User: How does a nanobody grip a surface where greasy side chains and proline rings lie among charged groups and exposed backbone? That is the problem posed by this site on UPF0235 protein ENK50_12285, from Gammaproteobacteria.

Target: MNGGGSAAWYRWEGDDLLLSLRVQPRASRDGFVAPHGDSYKIRITAPPVEGKANAHLLRFLARAFGVGRRDVTLTSGGNSRNKGVRIHAPRRLPIPVEHP

Starting nanobody: EVQLVESGGGLVQPGGSLRLSCAASGFTLSDYIMSWVRQAPGKGLEWIGRIFLGDYTFYNPSLKSLVTISRDNSKNTLYLQMNSLRAEDTATYYCAKGSEYYFIDVYSFSDLAYWGQGTTVTVSS

Co-folded model of the target and the binder:
């Protein structure tokens, strides 16, 4: 549980940030939208083709959280709009995540 | 061109309430994370809160009980409602916009590229 309120869409494991994301493909711009159920809604420009969408998502997250591509891994949801992602030691927090 | 114009400031008594407005032009307000920031006389910048796409809000914990951010997309206008005002809330209040809607660090001012001129709130008996 985080210390700034209840948020089901993220947790910290040491220096790693784990996110539950709901992905909307084919958007006009990449971006963080809002909490959506137990996930954070994110939109991406990539088409809903698994390999392209996942690769695009991970690159976008690396830029947004200020880390290298190797620091962002897909933990679940390869073929799903509901994805789990691990971000190692993020240097920026572009969504309302409280520091550990 | 991006323009932000704050209004609604003025003199208010302690315990009073005030709603500030930020009229936006040159962009669609609902496409961006928008921020309210204040600067008390002789002090540094203090963030108040942000409103995300989908109207999700995130507030400075020290101000959370006193403020509400909203927007009216049909008027392209952002609002800051302030309640139970105290002398320490005397400040110039700014609305601000980043250059990119998804690269804002929620704990930083460095991503805020466009600022209004500000509106001054004075809380005094």
């Amino acid at each position: 549980m985080n210390g700034g309120g209840s948020a089901a869409w993220y947790r910290w494991e040491g220096d790693d940030l784990l996110l539950s994301l709901r992905v909307q493909p084919r958007a006009s711009r990449d971006g963080f939208v809002a909490p959506h159920g137990d996930s954070y809604k994110i939109r991406i420009t990539a088409p809903p083709v698994e390999g392209k969408a996942n690769a695009h998502l991970l690159r976008f997250l690396a830029r947004a959280f200020g880390v290298g591509r190797r620091d962002v891994t897909l933990t679940s949801g390869g073929n799903s709009r509901n994805k789990g992602v691990r971000i190692h030691a993020p240097r920026r927090l572009p969504i309302p995540v409280e520091h550990p | 061109e991006v323009q932000l114009v704050e209004s609604g400031g003025g003199l208010v008594q302690p315990g009073g309430s005030l709603r500030l407005s930020c009229a936006a032009s040159g962009f669609t307000l609902s496409d961006y994370i928008m921020s309210w920031v204040r600067q008390a006389p002789g002090k540094g910048l203090e963030w108040i809160g942000r409103i995300f796409l989908g109207d999700y809000t995130f507030y400075n914990p020290s101000l959370k009980s006193l403020v509400t951010i909203s927007r009216d997309n049909s008027k392209n206008t952002l609002y800051l409602q302030m309640n139970s005002l105290r002398a320490e809330d005397t400040a110039t209040y700014y609305c601000a916009k980043g250059s990119e809607y998804y690269f804002i660090d929620v704990y930083s001012f460095s991503d805020l590229a466009y600022w209004g001129q500000g509106t001054t709130v004075t809380v005094s008996s």

Model: It has to cover nonpolar patches without stranding polar groups away from water. All structures and changes in binding described here are computed, not measured. Each variant is compared with the parent, the best design so far, and numbering is sequential along each chain, not by an antibody scheme.

User: What happens on changing the binder's tyrosine 107 to asparagine, in CDR3?

Model: The edit is predicted to weaken binding. Tyr107 lies against the target's Leu93 and His99 and hydrogen-bonds to the Val97 backbone. The variant has no reliable placement, so losing those contacts is only a possible cause in this parent.

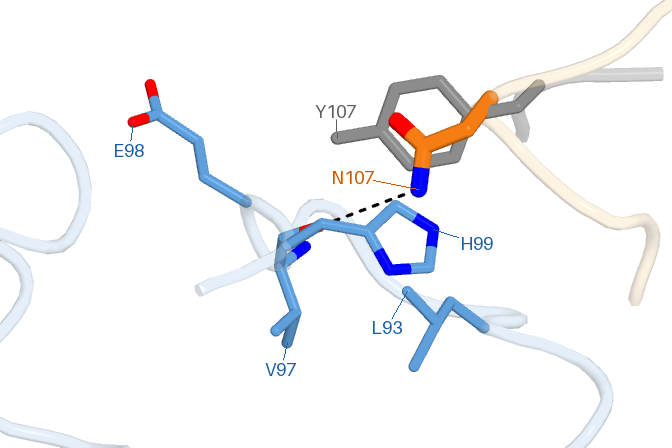
Tyrosine 107 to asparagine, with the old side chain gray, the new one orange, and target residues including Leu93, Val97 and His99 blue. Dashes in these pictures mark polar contacts in a single prediction; the text counts only contacts that most of the models share.

User: And aspartate 105 to tyrosine, in the same loop?

Model: This variant underperforms in silico. Asp105 only grazes the target's Arg92 and Leu93, and the tyrosine version cannot be placed with confidence, so the contacts leave the loss unexplained.

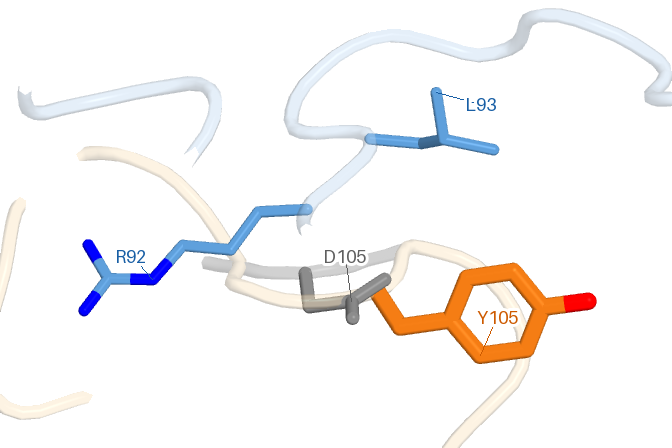
Aspartate 105 to tyrosine, beside target Arg92 and Leu93.

User: What about leucine 53 to proline, in CDR2?

Model: It is predicted to strengthen binding, and this variant becomes the parent. Leu53 rests on the target's Val33, whereas proline just brushes Val33, Ala34 and Pro35. Since proline restricts the backbone, the benefit may come from loop shape more than direct contact.

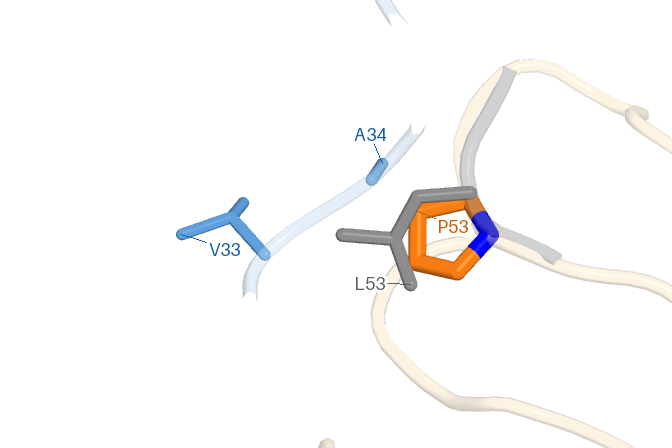
Leucine 53 to proline, beside target Val33 and Ala34.

User: How does phenylalanine 52 to proline fare next door?

Model: The calculation strongly disfavors it. Phe52 sits against the target's Pro96, and the variant finds no convincing pose. Aromatic faces pair well with proline rings, so the edit probably removes a useful contact and may also distort CDR2.

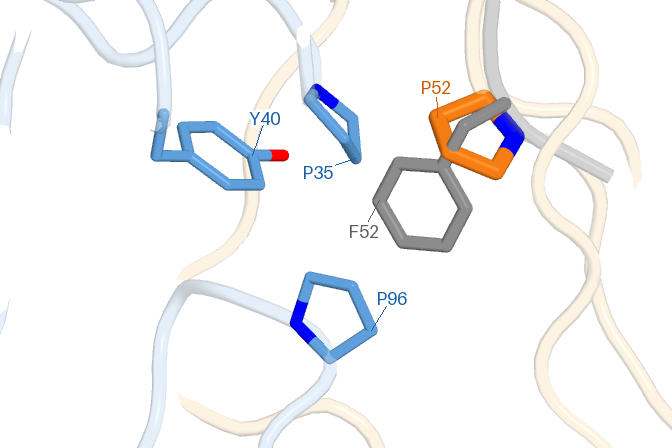
Phenylalanine 52 to proline, near target Pro35, Tyr40 and Pro96.

User: And tyrosine 56 to lysine, also in CDR2?

Model: Binding is predicted to weaken greatly. Tyr56 lies against the target's Trp9, Pro35 and Pro96, while the lysine variant has no dependable pose. A flexible, charged chain is probably a poor match for this cluster of rings.

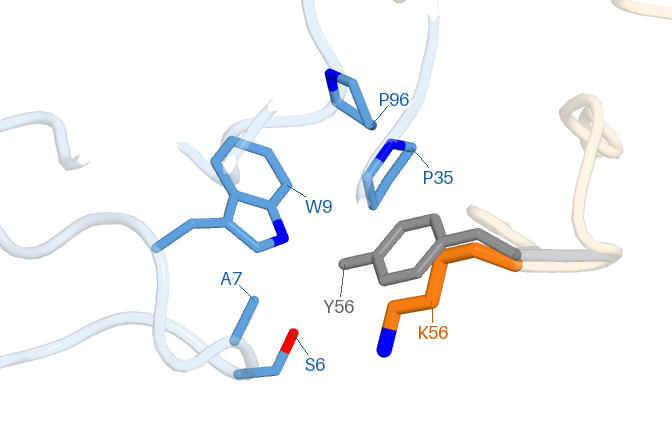
Tyrosine 56 to lysine, near target Trp9, Pro35 and Pro96.

User: What does phenylalanine 58 to tryptophan do?

Model: The modelled interface deteriorates. In CDR2, Phe58 spans the target's Pro96, Val97 and Glu98, but tryptophan keeps only Pro96. The binder shifts, perhaps to fit the larger ring. Its Phe52 and Tyr102 gain contacts, but Val106 and Tyr107 lose their hydrogen bonds to the backbone of target Leu93 and Val97.

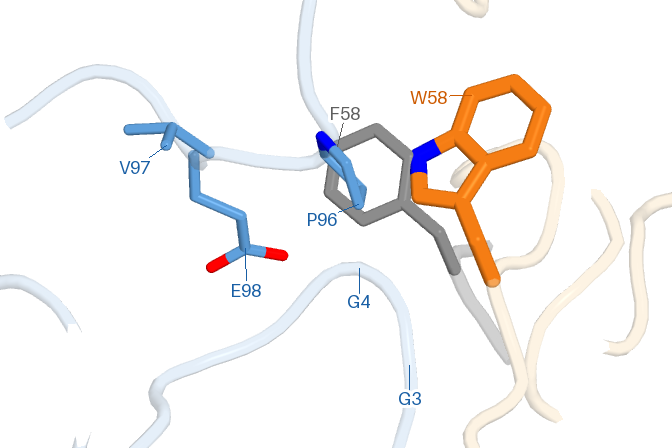
Phenylalanine 58 to tryptophan, beside target Pro96, Val97 and Glu98.

User: And valine 106 to phenylalanine, in CDR3?

Model: This is predicted to impair binding. The backbone hydrogen bond to the target's Leu93 survives, but the side chain moves from Pro94 and Ile95 to Ile95 and Pro96. The binder's Phe52 and Tyr56 both lose Pro96, suggesting that the new ring competes with them. A hydrogen bond gained between binder Tyr102 and target Arg63 apparently does not compensate.

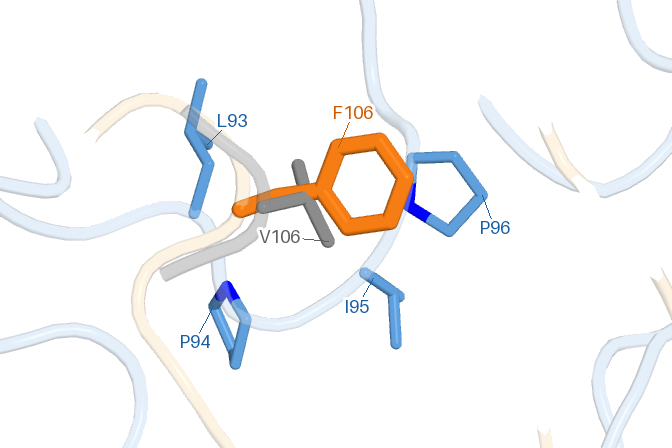
Valine 106 to phenylalanine, along target Leu93 through Pro96.

User: What about proline 53 to tyrosine?

Model: The variant is disfavored by the calculation. Tyrosine reaches the target's Gly31, Phe32, Val33 and Arg43, whereas proline hardly meets the surface. The added contacts do not explain the result, though losing proline's backbone restraint might.

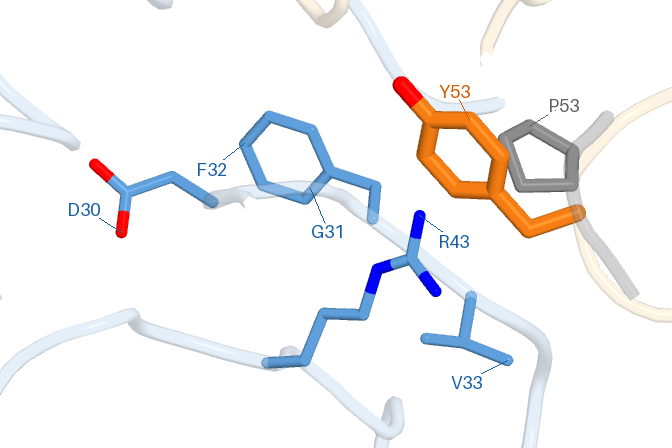
Proline 53 to tyrosine, near target Gly31, Phe32, Val33 and Arg43.

User: And tyrosine 56 to arginine?

Model: It underperforms badly in silico. No trustworthy pose emerges to replace the one with Tyr56 against the target's Trp9, Pro35 and Pro96. As with lysine, the likely lesson is that this patch prefers an aromatic ring to a positive charge.

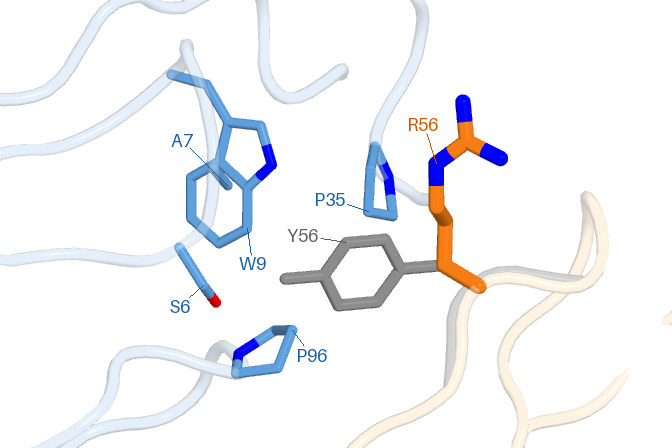
Tyrosine 56 to arginine, near target Trp9, Pro35 and Pro96.

User: What does tyrosine 107 to asparagine do in the parent carrying Pro53?

Model: Here it is predicted to improve binding, and it is carried forward. Tyrosine lies on the target's Leu93 and His99 and bonds to the backbone of Val97 and His99; asparagine instead hydrogen-bonds to the Leu93 backbone, which binder Val106 releases. The pose shifts, so that binder Phe52 gains target Ala34 and Pro35, and binder Tyr56 bonds to the backbone of target Pro96. The same edit is disfavored with Leu53, so its effect depends on another loop.

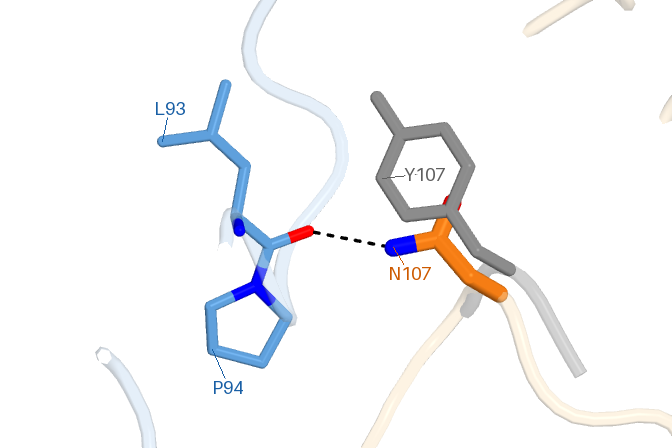
Tyrosine 107 to asparagine, beside target Leu93 and Pro94.

User: How about aspartate 105 to glutamate?

Model: Predicted binding weakens sharply. Asp105 now rests against the target's Pro94, and the glutamate variant cannot be positioned reliably. The charge is unchanged, so aspartate's short reach or its influence on the loop may be what matters.

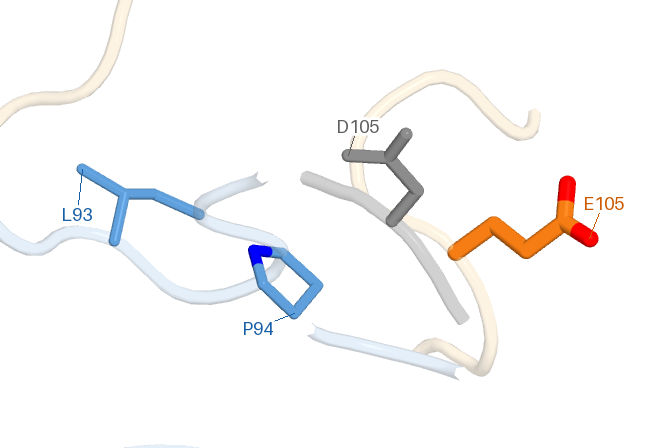
Aspartate 105 to glutamate, beside target Leu93 and Pro94.

User: And phenylalanine 103 to threonine, in CDR3?

Model: This variant outperforms the parent in silico and replaces it. Threonine keeps the backbone hydrogen bond with the target's Phe32 but gives up the ring's packing against Phe32 and Ile95, and binder Ile104 loses target Phe60. Lost contacts do not explain a gain. Possibly threonine, branched close to the backbone, favors the extended shape needed to pair with a strand.

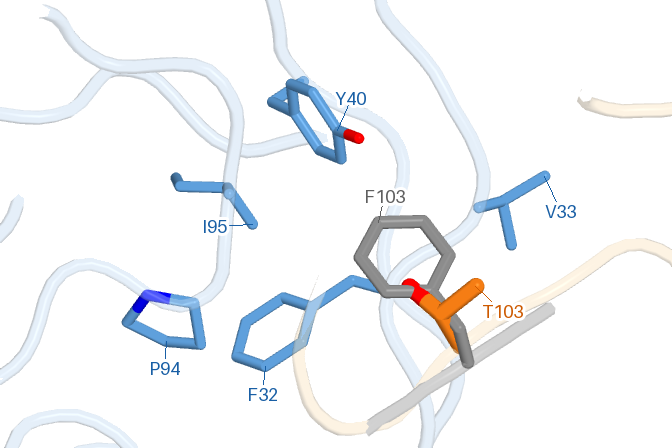
Phenylalanine 103 to threonine, near target Phe32, Val33 and Ile95.

User: What about threonine 103 to leucine?

Model: The modelled interface deteriorates markedly. The backbone bond to the target's Phe32 gives way to a glancing touch, and binder Tyr101 loses target Val33. Phenylalanine and threonine both support that bond, which suggests it counts for more than a greasy side chain.

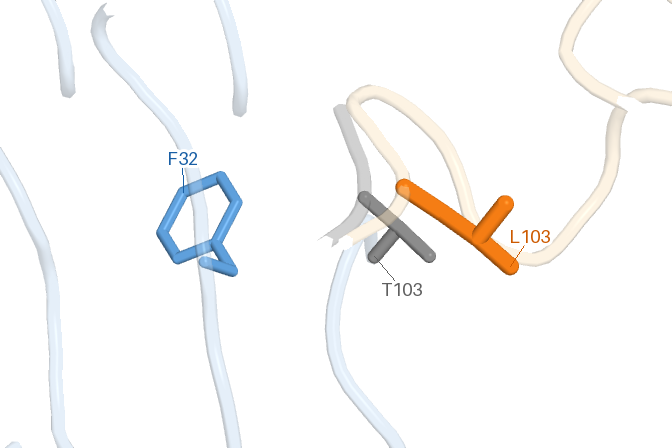
Threonine 103 to leucine, beside target Phe32.

User: And valine 106 to tyrosine?

Model: The edit is predicted to impair binding severely. Tyrosine retains valine's backbone hydrogen bond, now with the target's Pro94, and its packing against Pro94 and Ile95, while adding Pro96. Those contacts show no cause, but together with phenylalanine the result suggests that a ring is too bulky here.

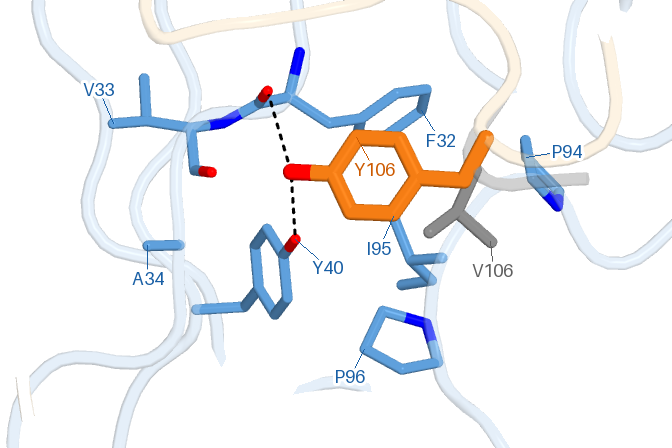
Valine 106 to tyrosine, near target Pro94, Ile95 and Pro96.

User: How does phenylalanine 52 to leucine fare?

Model: It is heavily disfavored by the calculation. Phe52 covers the target's Ala34, Pro35 and Pro96, and with leucine no credible pose is found. As proline is also disfavored, being nonpolar seems insufficient without the broad, flat ring.

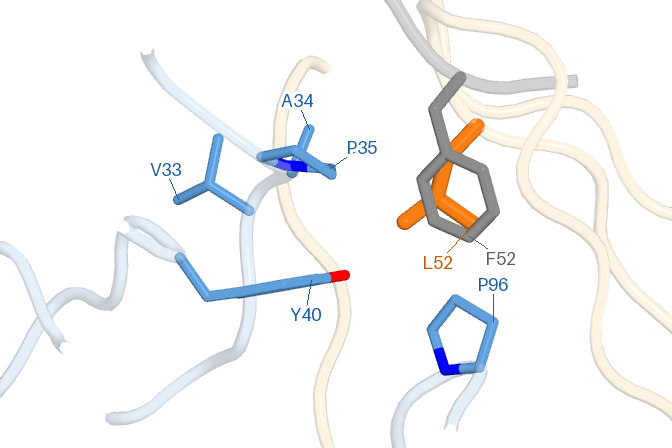
Phenylalanine 52 to leucine, near target Ala34, Pro35 and Pro96.

User: What about tyrosine 102 to arginine, in CDR3?

Model: This is predicted to weaken binding substantially. Tyr102 lies across the target's Arg29, Gly31, Val33 and Arg43. Arginine abandons them and takes over the backbone bond to target Phe32 from binder Thr103. Binder Tyr101 trades target Arg43 for Arg29 and Gly31. Repulsion from the target's arginines may contribute.

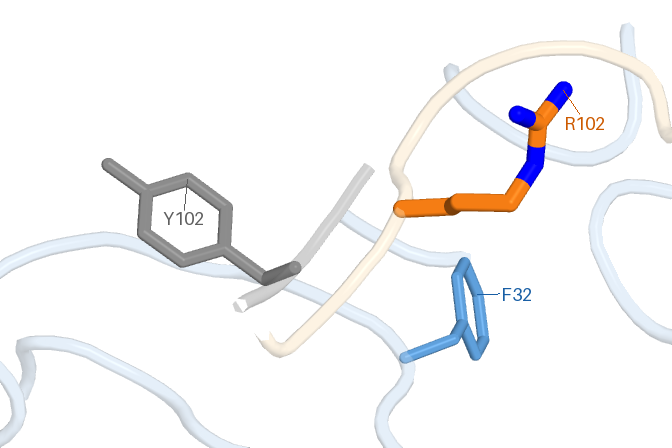
Tyrosine 102 to arginine, beside target Phe32.

User: And tyrosine 102 to histidine?

Model: The variant underperforms by a wide margin in silico. Histidine leaves tyrosine's patch to lie against the target's Phe32 and takes the backbone bond from binder Thr103. Binder Tyr101 switches its hydrogen bond from target Arg43 to Arg29, and binder Asp105 loses target Pro94. Histidine is mostly neutral, so a slipped loop alignment fits both edits better than charge alone.

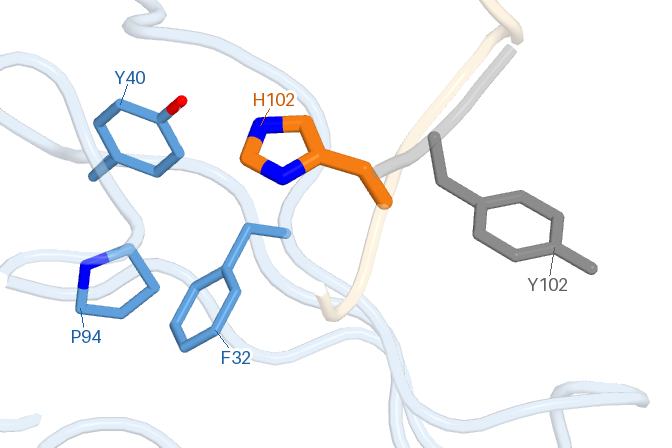
Tyrosine 102 to histidine, near target Phe32, Tyr40 and Pro94.

User: What does tyrosine 56 to phenylalanine do?

Model: Predicted binding is essentially unchanged, and the parent keeps tyrosine. Phenylalanine still meets the target's Trp9, Pro35 and Pro96, losing the Ala7 contact and the hydrogen bond to the Pro96 backbone. The ring appears to matter more than the hydroxyl.

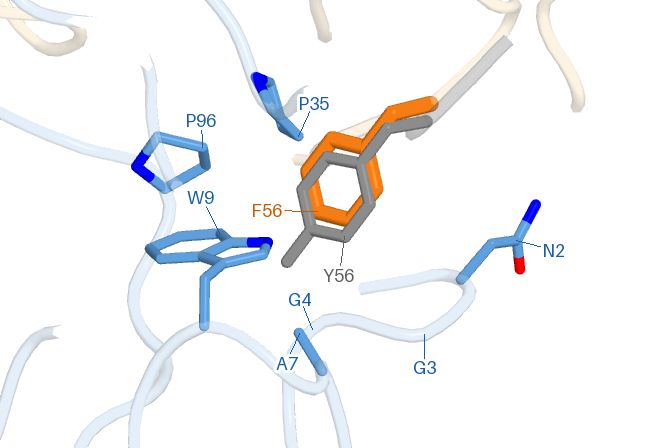
Tyrosine 56 to phenylalanine, near target Ala7, Trp9, Pro35 and Pro96.

User: And proline 53 to tyrosine, in the parent carrying Thr103 and Asn107?

Model: The calculation disfavors it strongly. Pro53 now sits against the target's Ala34, and the tyrosine variant has no reliable placement. The penalty is larger than before, perhaps because the shifted binder leaves less room for a ring.

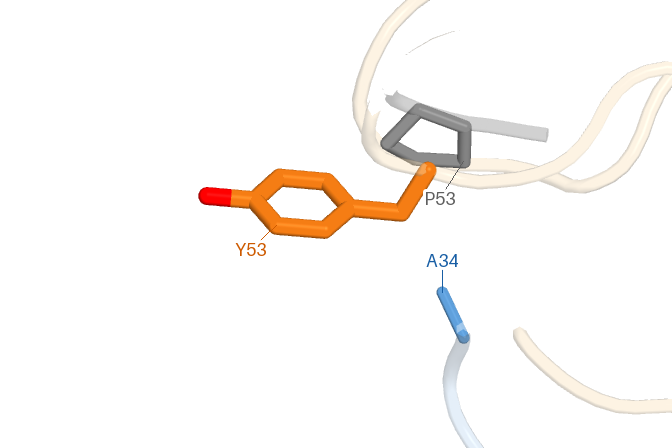
Proline 53 to tyrosine, beside target Ala34.

User: Which design comes out best overall?

Model: The one combining leucine 53 to proline, tyrosine 107 to asparagine and phenylalanine 103 to threonine. It far outperforms the start in silico, with moderate confidence in its modelled interface.

Its sequence: EVQLVESGGGLVQPGGSLRLSCAASGFTLSDYIMSWVRQAPGKGLEWIGRIFPGDYTFYNPSLKSLVTISRDNSKNTLYLQMNSLRAEDTATYYCAKGSEYYTIDVNSFSDLAYWGQGTTVTVSS

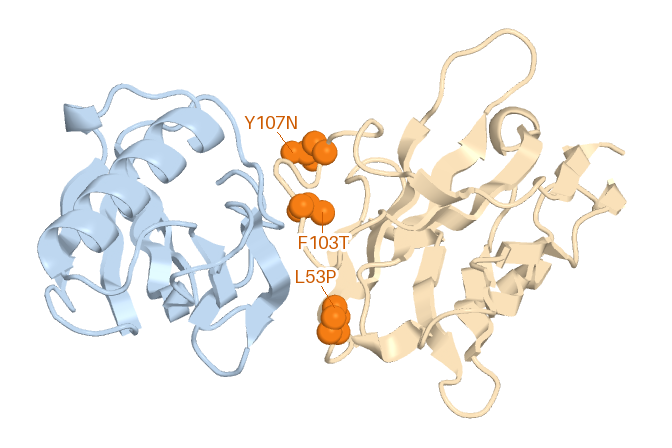
The whole final complex, with the target pale blue, the binder pale orange and the side chains that differ from the start as orange spheres.

User: So what does this target want from a binder?

Model: In CDR2, the predictions favor aromatic rings around the target's Pro35 and Pro96: Phe52, tyrosine or phenylalanine at 56, and Phe58, with a compact proline at 53. Nearby, framework Lys64 forms a salt bridge with target Glu98, though no variant tests it.

In CDR3, they favor Tyr102 across the target's Arg29, Gly31, Val33 and Arg43, followed by mostly small residues close to the target's main chain. Thr103 pairs with the backbone of target Phe32, Asp105 and Val106 meet target Pro94, and Asn107 bonds to target Leu93, an advantage seen only with Pro53 present.

They argue against removing the ring at 52, placing positive charge at 56, using arginine or histidine at 102 or leucine at 103, and enlarging 53, 58, 105 or 106. Extra contact alone is a poor guide to predicted binding here.